Side-chain replacements in a minibinder against TonB

Target, the C-terminal portion of a Flavobacteriaceae TonB protein: MKYSVFTILLFFISISLSQDTISVDSQSTYPVYRGCDKDMTNEELKRCSKKKIMNFIKMSFDTGIADVALPLEKSTQFRLDFIINKKGKVEQVNAKANHRAIAIEAIRVTKRLPKFKKPGTENDEAVDTPFSMLMTIYF

Starting binder, 68 residues: MTPLERYLAILEYAAARSKNGGPPHLIGAIISDSLDLTDEELEKVNKRMDEIVATDPNWFSVSEEEAQ

The predicted pose of the binder on its target:
């Protein structure tokens, strides 16, 4: 009787601790961008997806904007923030830059990102995933 | 220097130049992408950038709606 109650309490504590650690739990998956292997670790997926997204943006960015906006500069930097929604689509794009035209162009290109192969998940449920990155574009 | 320390130092340099009326310089060009930052480290860089953007009129935060 005494050991039975004690064992049950320890068992429940262990279950609770496991459930409370979702942010460090292996049950979370990062969104999978096109061409990234779904069997990668979350850190590998993050790096793979960021690298491919950065390449897409670099290839799509109209550097002719820089001739007007930053005629004396060899490069520009900007920050992108967006949400990868439960369907894997990019939405709620924001850009920060030291020229408004650069920020607008960065948003335009980011909105053209194709749908992700898979959204992020927590406990096998699709979730919205915030995404942030810093980029440099060379003219 | 760690990647985090490098990114923060470049941000402080760019902020100082902007306050003195200078454009961003090529020092920003030696910063590659944020690929080597952990999420925690990226949060620190982003927090500092948010502070700079909030006080420096030469930096812009543009939403998707504002960009149309």
């Amino acid at each position: 009787m005494k050991y039975s109650v004690f064992t049950i309490l320890l068992f429940f504590i262990s279950i609770s601790l496991s459930q409370d650690t979702i942010s460090v739990d292996s049950q979370s998956t990062y969104p999978v961008y096109r061409g990234c292997d779904k069997d990668m670790t979350n850190e590998e997926l993050k790096r793979c997806s960021k690298k491919k997204i950065m390449n897409f943006i670099k290839m799509s960015f109209d550097t002719g904007i820089a001739d007007v906006a930053l005629p004396l500069e060899k490069s520009t930097q900007f920050r992108l923030d967006f949400i990868i929604n439960k369907k894997g689509k990019v939405e709620q794009v924001n850009a920060k830059a030291n020229h408004r035209a650069i920020a607008i162009e960065a948003i335009r290109v980011t909105k053209r990102l194709p749908k992700f192969k898979k959204p992020g998940t927590e406990n096998d449920e699709a979730v919205d995933t915030p995404f942030s990155m810093l980029m440099t574009i060379y003219f | 220097m760690t990647p985090l320390e490098r990114y923060l130092a470049i941000l402080e340099y760019a902020a100082a130049r902007s306050k003195n009326g200078g454009p961003p310089h090529l020092i920003g060009a030696i910063i590659s992408d944020s690929l080597d930052l952990t999420d925690e480290e990226l949060e620190k860089v982003n927090k500092r950038m948010d502070e700079i953007v909030a006080t420096d009129p030469n930096w812009f935060s543009v939403s998707e709606e504002e960009a149309q």

The starting binder covers a site that mixes helices, strands and loops. The target offers positive charges at K46, R47, K58, R79 and K96, greasy surfaces at M54, I107 and L134, and strand backbone available for hydrogen bonding. All structures and binding effects here are computed, and only experiments could confirm them. Every replacement is made in the binder, and each design is built on and compared with the running best, initially the starting binder.

Design 1. What happens with N46->D in the second helix, F60->W in the second strand and E64->L in the following loop?

Result: The combination is predicted to diminish binding sharply. Previously, N46 hydrogen-bonded to target R79 and S132, F60 lay against target N98, H99 and R100, and E64 bonded to target backbone at Q92 and V93. The new binder cannot be placed reliably, and no single replacement can be blamed.

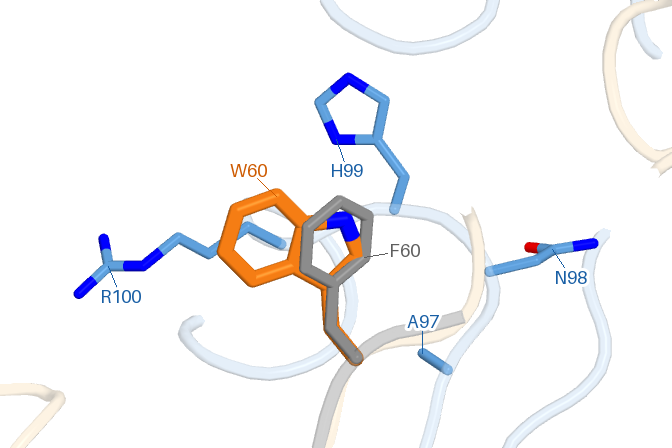
F60->W beside target A97, N98, H99 and R100, with the old side chain gray, the new one orange and target residues blue. Each close-up shows one of several predicted models, with close polar atoms joined by dashes; the discussion ignores those that don't recur across predictions.

Design 2. How does the binder fare with L35->F in a loop, plus N46->G and D50->F in the second helix?

Result: These are predicted to diminish binding greatly, leaving the binding mode uncertain. L35 had rested on target K50, K51 and M54, while D50 formed salt bridges with target R79 and K96. Removing two polar side chains facing R79 could be costly, but their effects cannot be separated from the added bulk at 35.

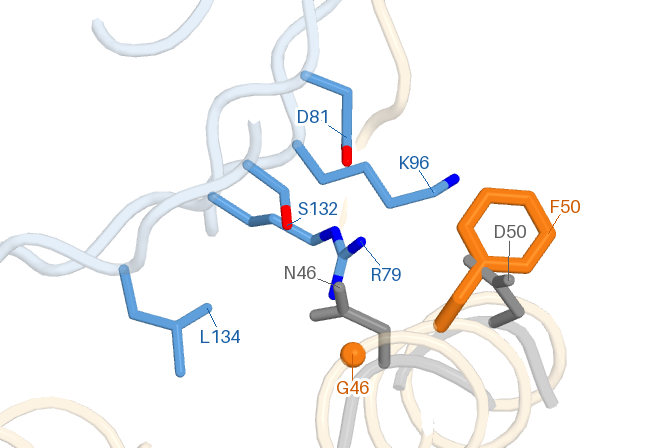
D50->F and N46->G near target R79, K96 and S132.

Design 3. What does D50->N do alone?

Result: It is predicted to diminish binding. Asparagine keeps aspartate's size without its charge, and the salt bridges to target R79 and K96 give way to a hydrogen bond with K96. Binder N46 also loses bonds to R79 and S132, and binder P24 leaves target N98. The negative charge may hold this helix in place.

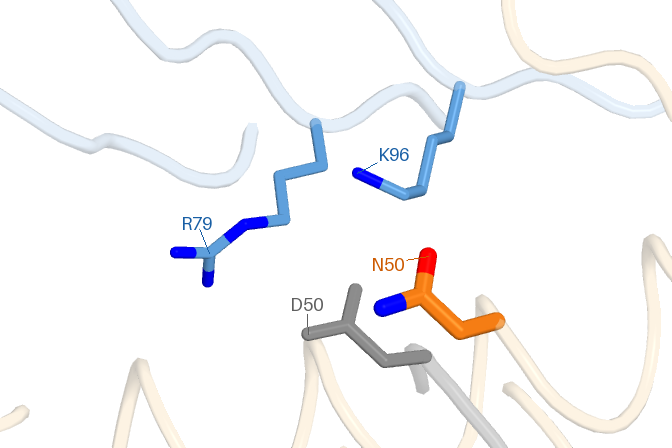
D50->N with target R79 and K96.

Design 4. What follows from F60->Y together with the loop replacements N58->G and A67->L?

Result: Predicted binding is about unchanged, so the running best stays. Y60 keeps phenylalanine's backbone pairing with target A97 and its packing on N98, H99 and R100. L67 meets target I104 and I107 as alanine did, and position 58 remains peripheral. Binder W59 gains contact with target K96 while binder D50 loses its bridge there, hinting that this bridge is dispensable.

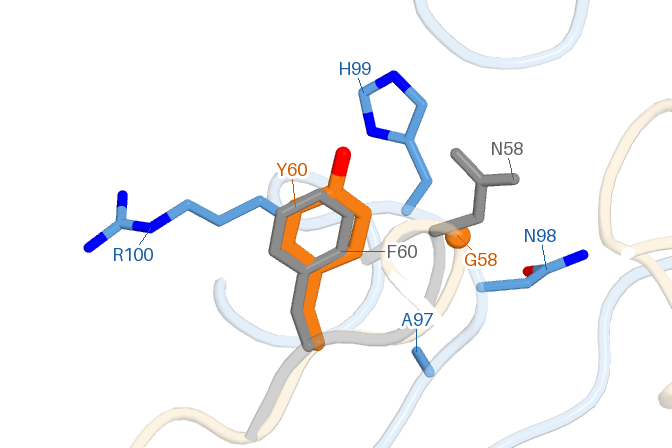
F60->Y and N58->G alongside target A97, N98, H99 and R100.

Design 5. How does E64->T affect binding?

Result: The prediction hardly moves, and E64 stays. Threonine loses the bond to target Q92 but preserves backbone pairing with V93 and contact with K111. Backbone pairing needs no particular side chain, which may explain the tolerance.

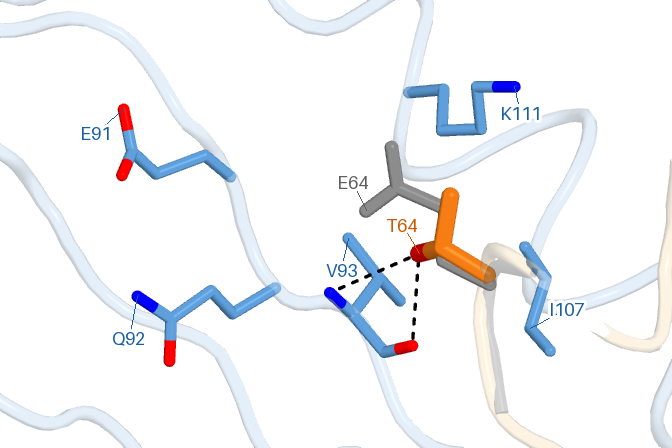
E64->T near target Q92, V93 and K111.

Design 6. What is the effect of D50->T?

Result: Threonine here is predicted to diminish binding. It only grazes target K96, both salt bridges vanish, and binder N46 and P24 lose the same contacts as with asparagine. Two neutral polar substitutes now point to the value of the charge.

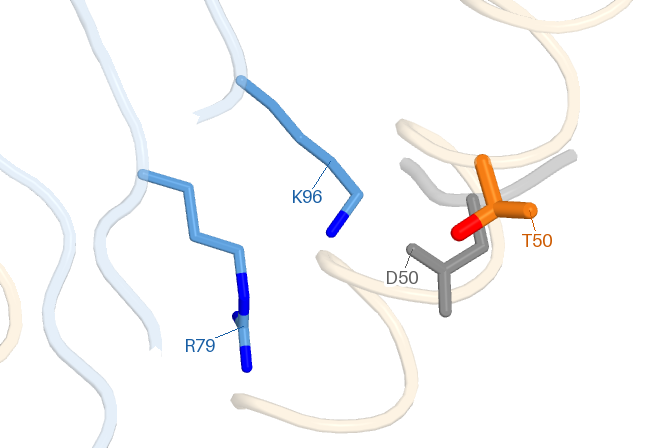
D50->T with target R79 and K96.

Design 7. What about L26->F in a loop, S61->K in the second strand and E64->Y?

Result: Together they are predicted to diminish binding, and no dependable placement emerges. L26 had no consistent target contact, whereas S61 hydrogen-bonded to target N94 and lay against K96. A lysine there might be repelled by K96, but the changes at 26 and 64 could also contribute.

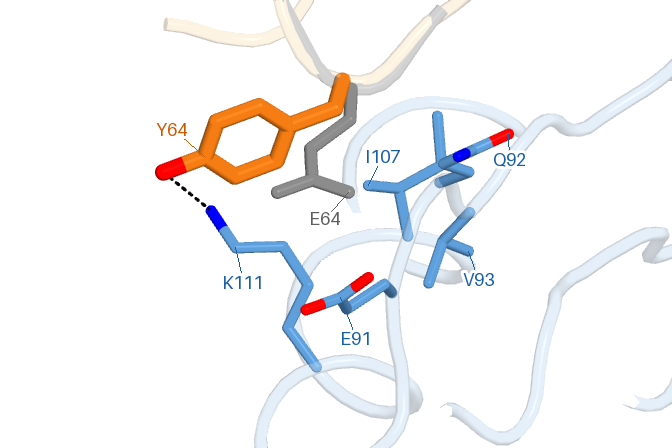
E64->Y near target Q92, V93 and K111.

Design 8. What does I31->N do in the first strand?

Result: It is predicted to boost binding and becomes the running best. Isoleucine only brushed target T136 and Y138, and the more polar asparagine only brushes Y138. These contacts do not explain the gain.

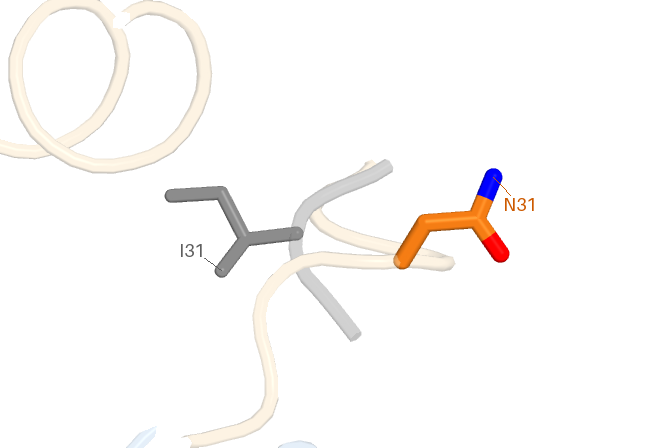
I31->N, with no target residue near enough to be drawn.

Design 9. How does the binder respond to E64->R?

Result: The replacement is predicted to diminish binding severely. In the running best, E64 forms a salt bridge with target K111. Arginine keeps the backbone pairing with target V93 but brings a positive charge close to that lysine. Since neutral threonine was tolerated, repulsion probably matters more than the lost bridge.

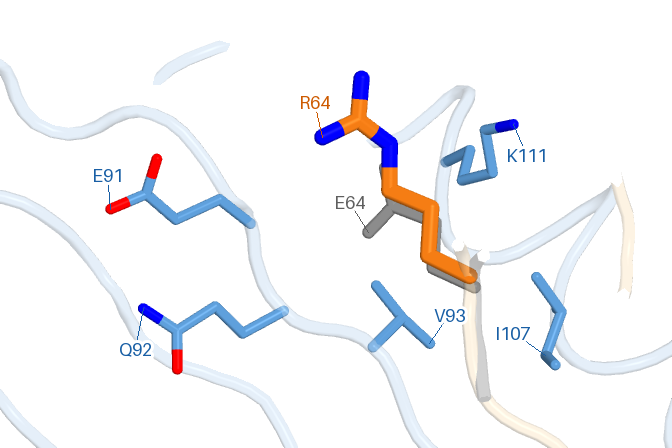
E64->R near target V93, I107 and K111.

Design 10. What comes of A14->R in the first helix?

Result: This is predicted to diminish binding. Alanine had no regular target contact. Arginine adds a hydrogen bond to target Q77, but binder L26 loses its packing on that residue. The long side chain may displace a more useful contact.

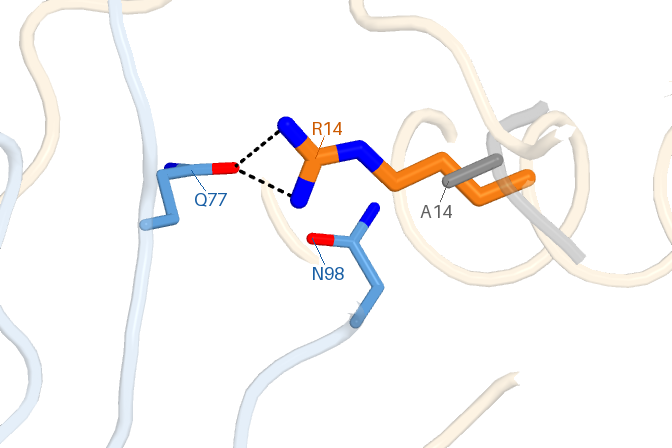
A14->R with target Q77 and N98.

Design 11. What does I30->H change in the first strand?

Result: Histidine is predicted to boost binding, and it joins N31 in the running best. Isoleucine skimmed target Y138, while histidine skims both T136 and Y138. A polar ring may suit these neighbors, though such faint contacts cannot establish why.

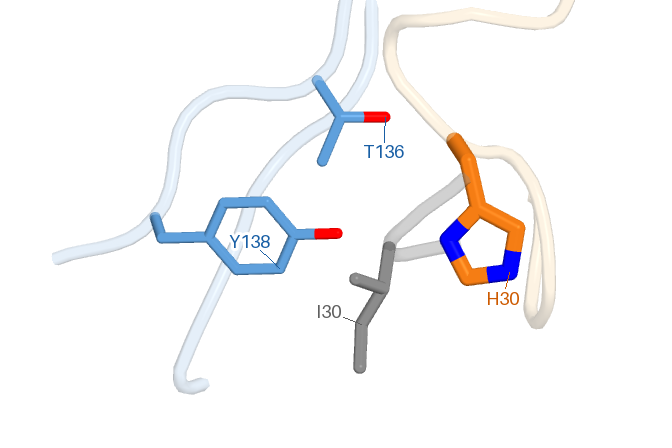
I30->H beside target T136 and Y138.

Design 12. How does L35->A fare?

Result: Trimming this leucine is predicted to diminish binding. Alanine still touches target K51 and M54 but loses the packing on K50 and the backbone hydrogen bond to R47. A new salt bridge from binder R17 to target E73 does not compensate. Leucine's reach probably helps seat the loop on the target helix.

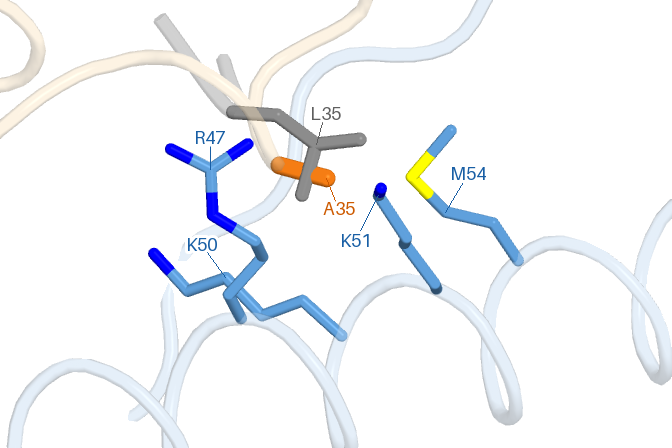
L35->A against target R47, K50, K51 and M54.

Design 13. What happens with A29->S, just before the first strand?

Result: Serine is predicted to diminish binding. The backbone of A29 hydrogen-bonded to target T136, whereas S29 loses that bond and has only glancing contact with target Q77 and Y138. The added hydroxyl may favor a different loop shape.

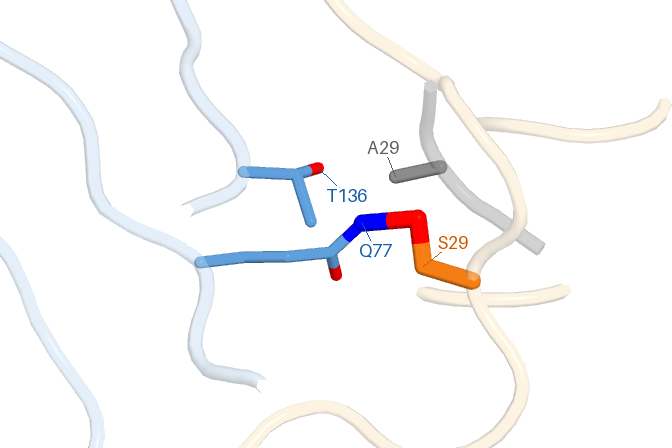
A29->S near target Q77 and T136.

Design 14. What follows from Y7->H in the first helix, N31->I in the first strand and E66->D near the C-terminus?

Result: The set is predicted to boost binding greatly and becomes the running best. The binder shifts on the target. Position 7 trades packing on target L134 for a hydrogen bond to Q77. Position 31 gives up its contacts with target T136, including a hydrogen bond, and the restored isoleucine rests on target K58, F61 and M135, a largely greasy pocket that suits it. Position 66 loses a faint contact with target R100.

Binder I10 now meets target Q77 and T136, and binder Y13 meets E73, while binder H25 and L26 leave E73 and Q77 respectively. No replacement earns the credit alone, but isoleucine, marginal at 31 earlier, has different neighbors in this arrangement.

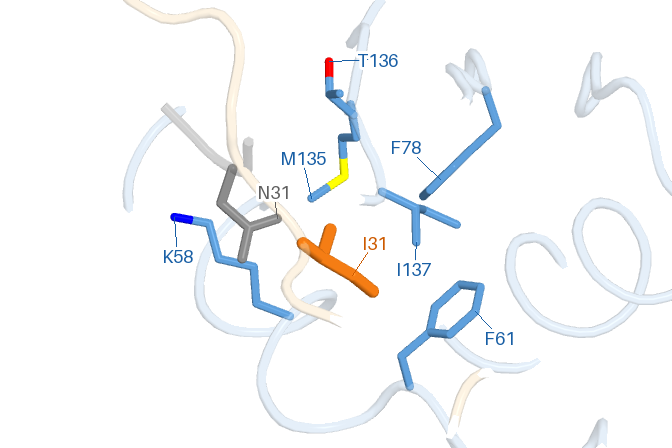
N31->I near target K58, F61, M135 and T136, with the old binder overlaid on the new pose.

Design 15. What does S32->V do in the first strand?

Result: Predicted binding stays much the same, and S32 is retained. Both residues pair with the backbone of target T136 and lie against Y138. Binder S34 gains backbone pairing with target L134 while binder G22 loses a bond to target H99, changes that may offset each other.

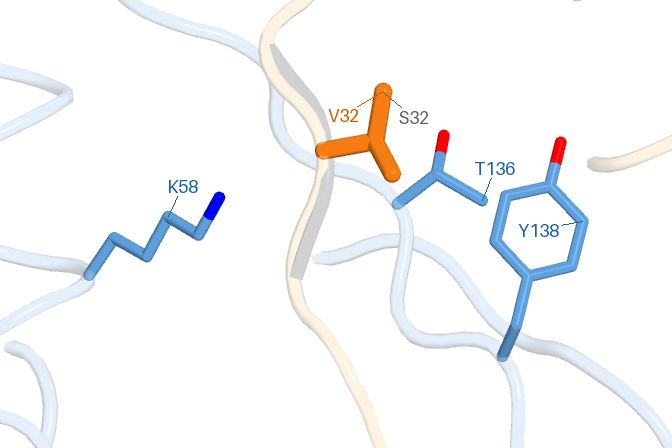
S32->V beside target T136 and Y138.

Design 16. What is the effect of E64->F?

Result: There is little predicted change, so E64 remains. Phenylalanine gives up glutamate's hydrogen bonds to the backbone of target Q92 and V93 but keeps main-chain pairing with V93 and lies on I107 and K111. Binder S63 gains a bond to target N94. As with threonine, an uncharged residue appears acceptable.

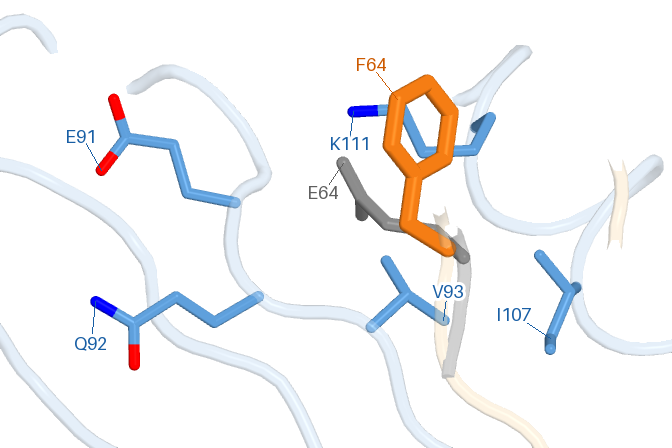
E64->F near target V93, I107 and K111.

Design 17. How does I10->V in the first helix fare?

Result: The smaller residue is predicted to diminish binding. Isoleucine spans target Q77 and T136, but valine, one carbon smaller, reaches only Q77. Binder H7 gains a backbone bond to Q77, yet binder Y13 loses its packing on target E73 and binder R17 its bond to target L72. The extra carbon may help position the whole helix.

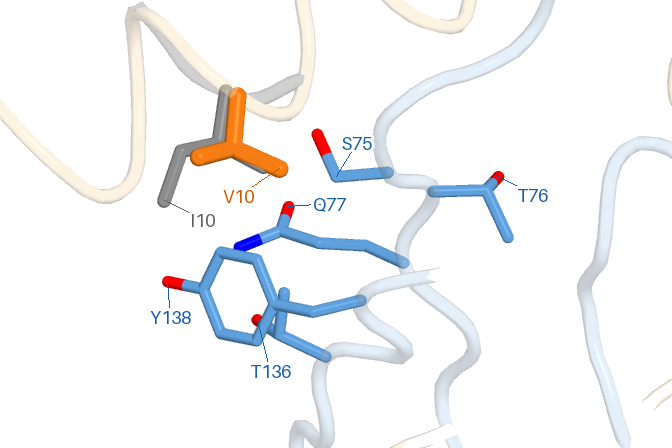
I10->V with target Q77 and T136.

The best overall is design 14, which carries Y7->H, I30->H and E66->D relative to the start and is predicted to bind far better, with a confidently modelled interface.

Final binder: MTPLERHLAILEYAAARSKNGGPPHLIGAHISDSLDLTDEELEKVNKRMDEIVATDPNWFSVSEEDAQ

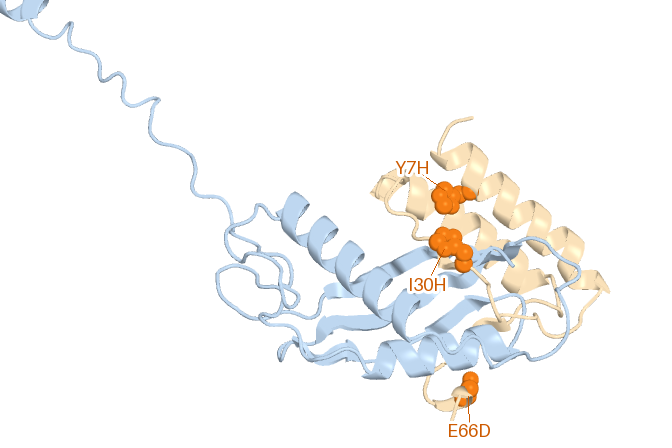
The final complex, with the target pale blue, the binder pale orange and side chains that differ from the start as orange spheres.

Against this target, the predictions favor backbone pairing along two strands: binder H30 and S32 with target Y138 and T136, and binder F60, V62 and E64 with target A97, A95 and V93. They also favor hydrophobic side chains with enough reach, namely I10 across target Q77 and T136 and L35 on target K51 and M54. In the final arrangement, binder L26 and I31 add greasy contacts around target F61.

Among polar residues, the predictions favor histidine at 30 and a negative charge at 50 facing target R79, with binder N46 bonding nearby. Position 32 accepts serine or valine, and position 64 accepts glutamate, threonine or phenylalanine. They disfavor a positive charge beside target K111, a neutral residue at 50 and smaller side chains at 10 or 35. Arginine at 14 and serine at 29 are also disfavored, though both were tested only before the binder shifted.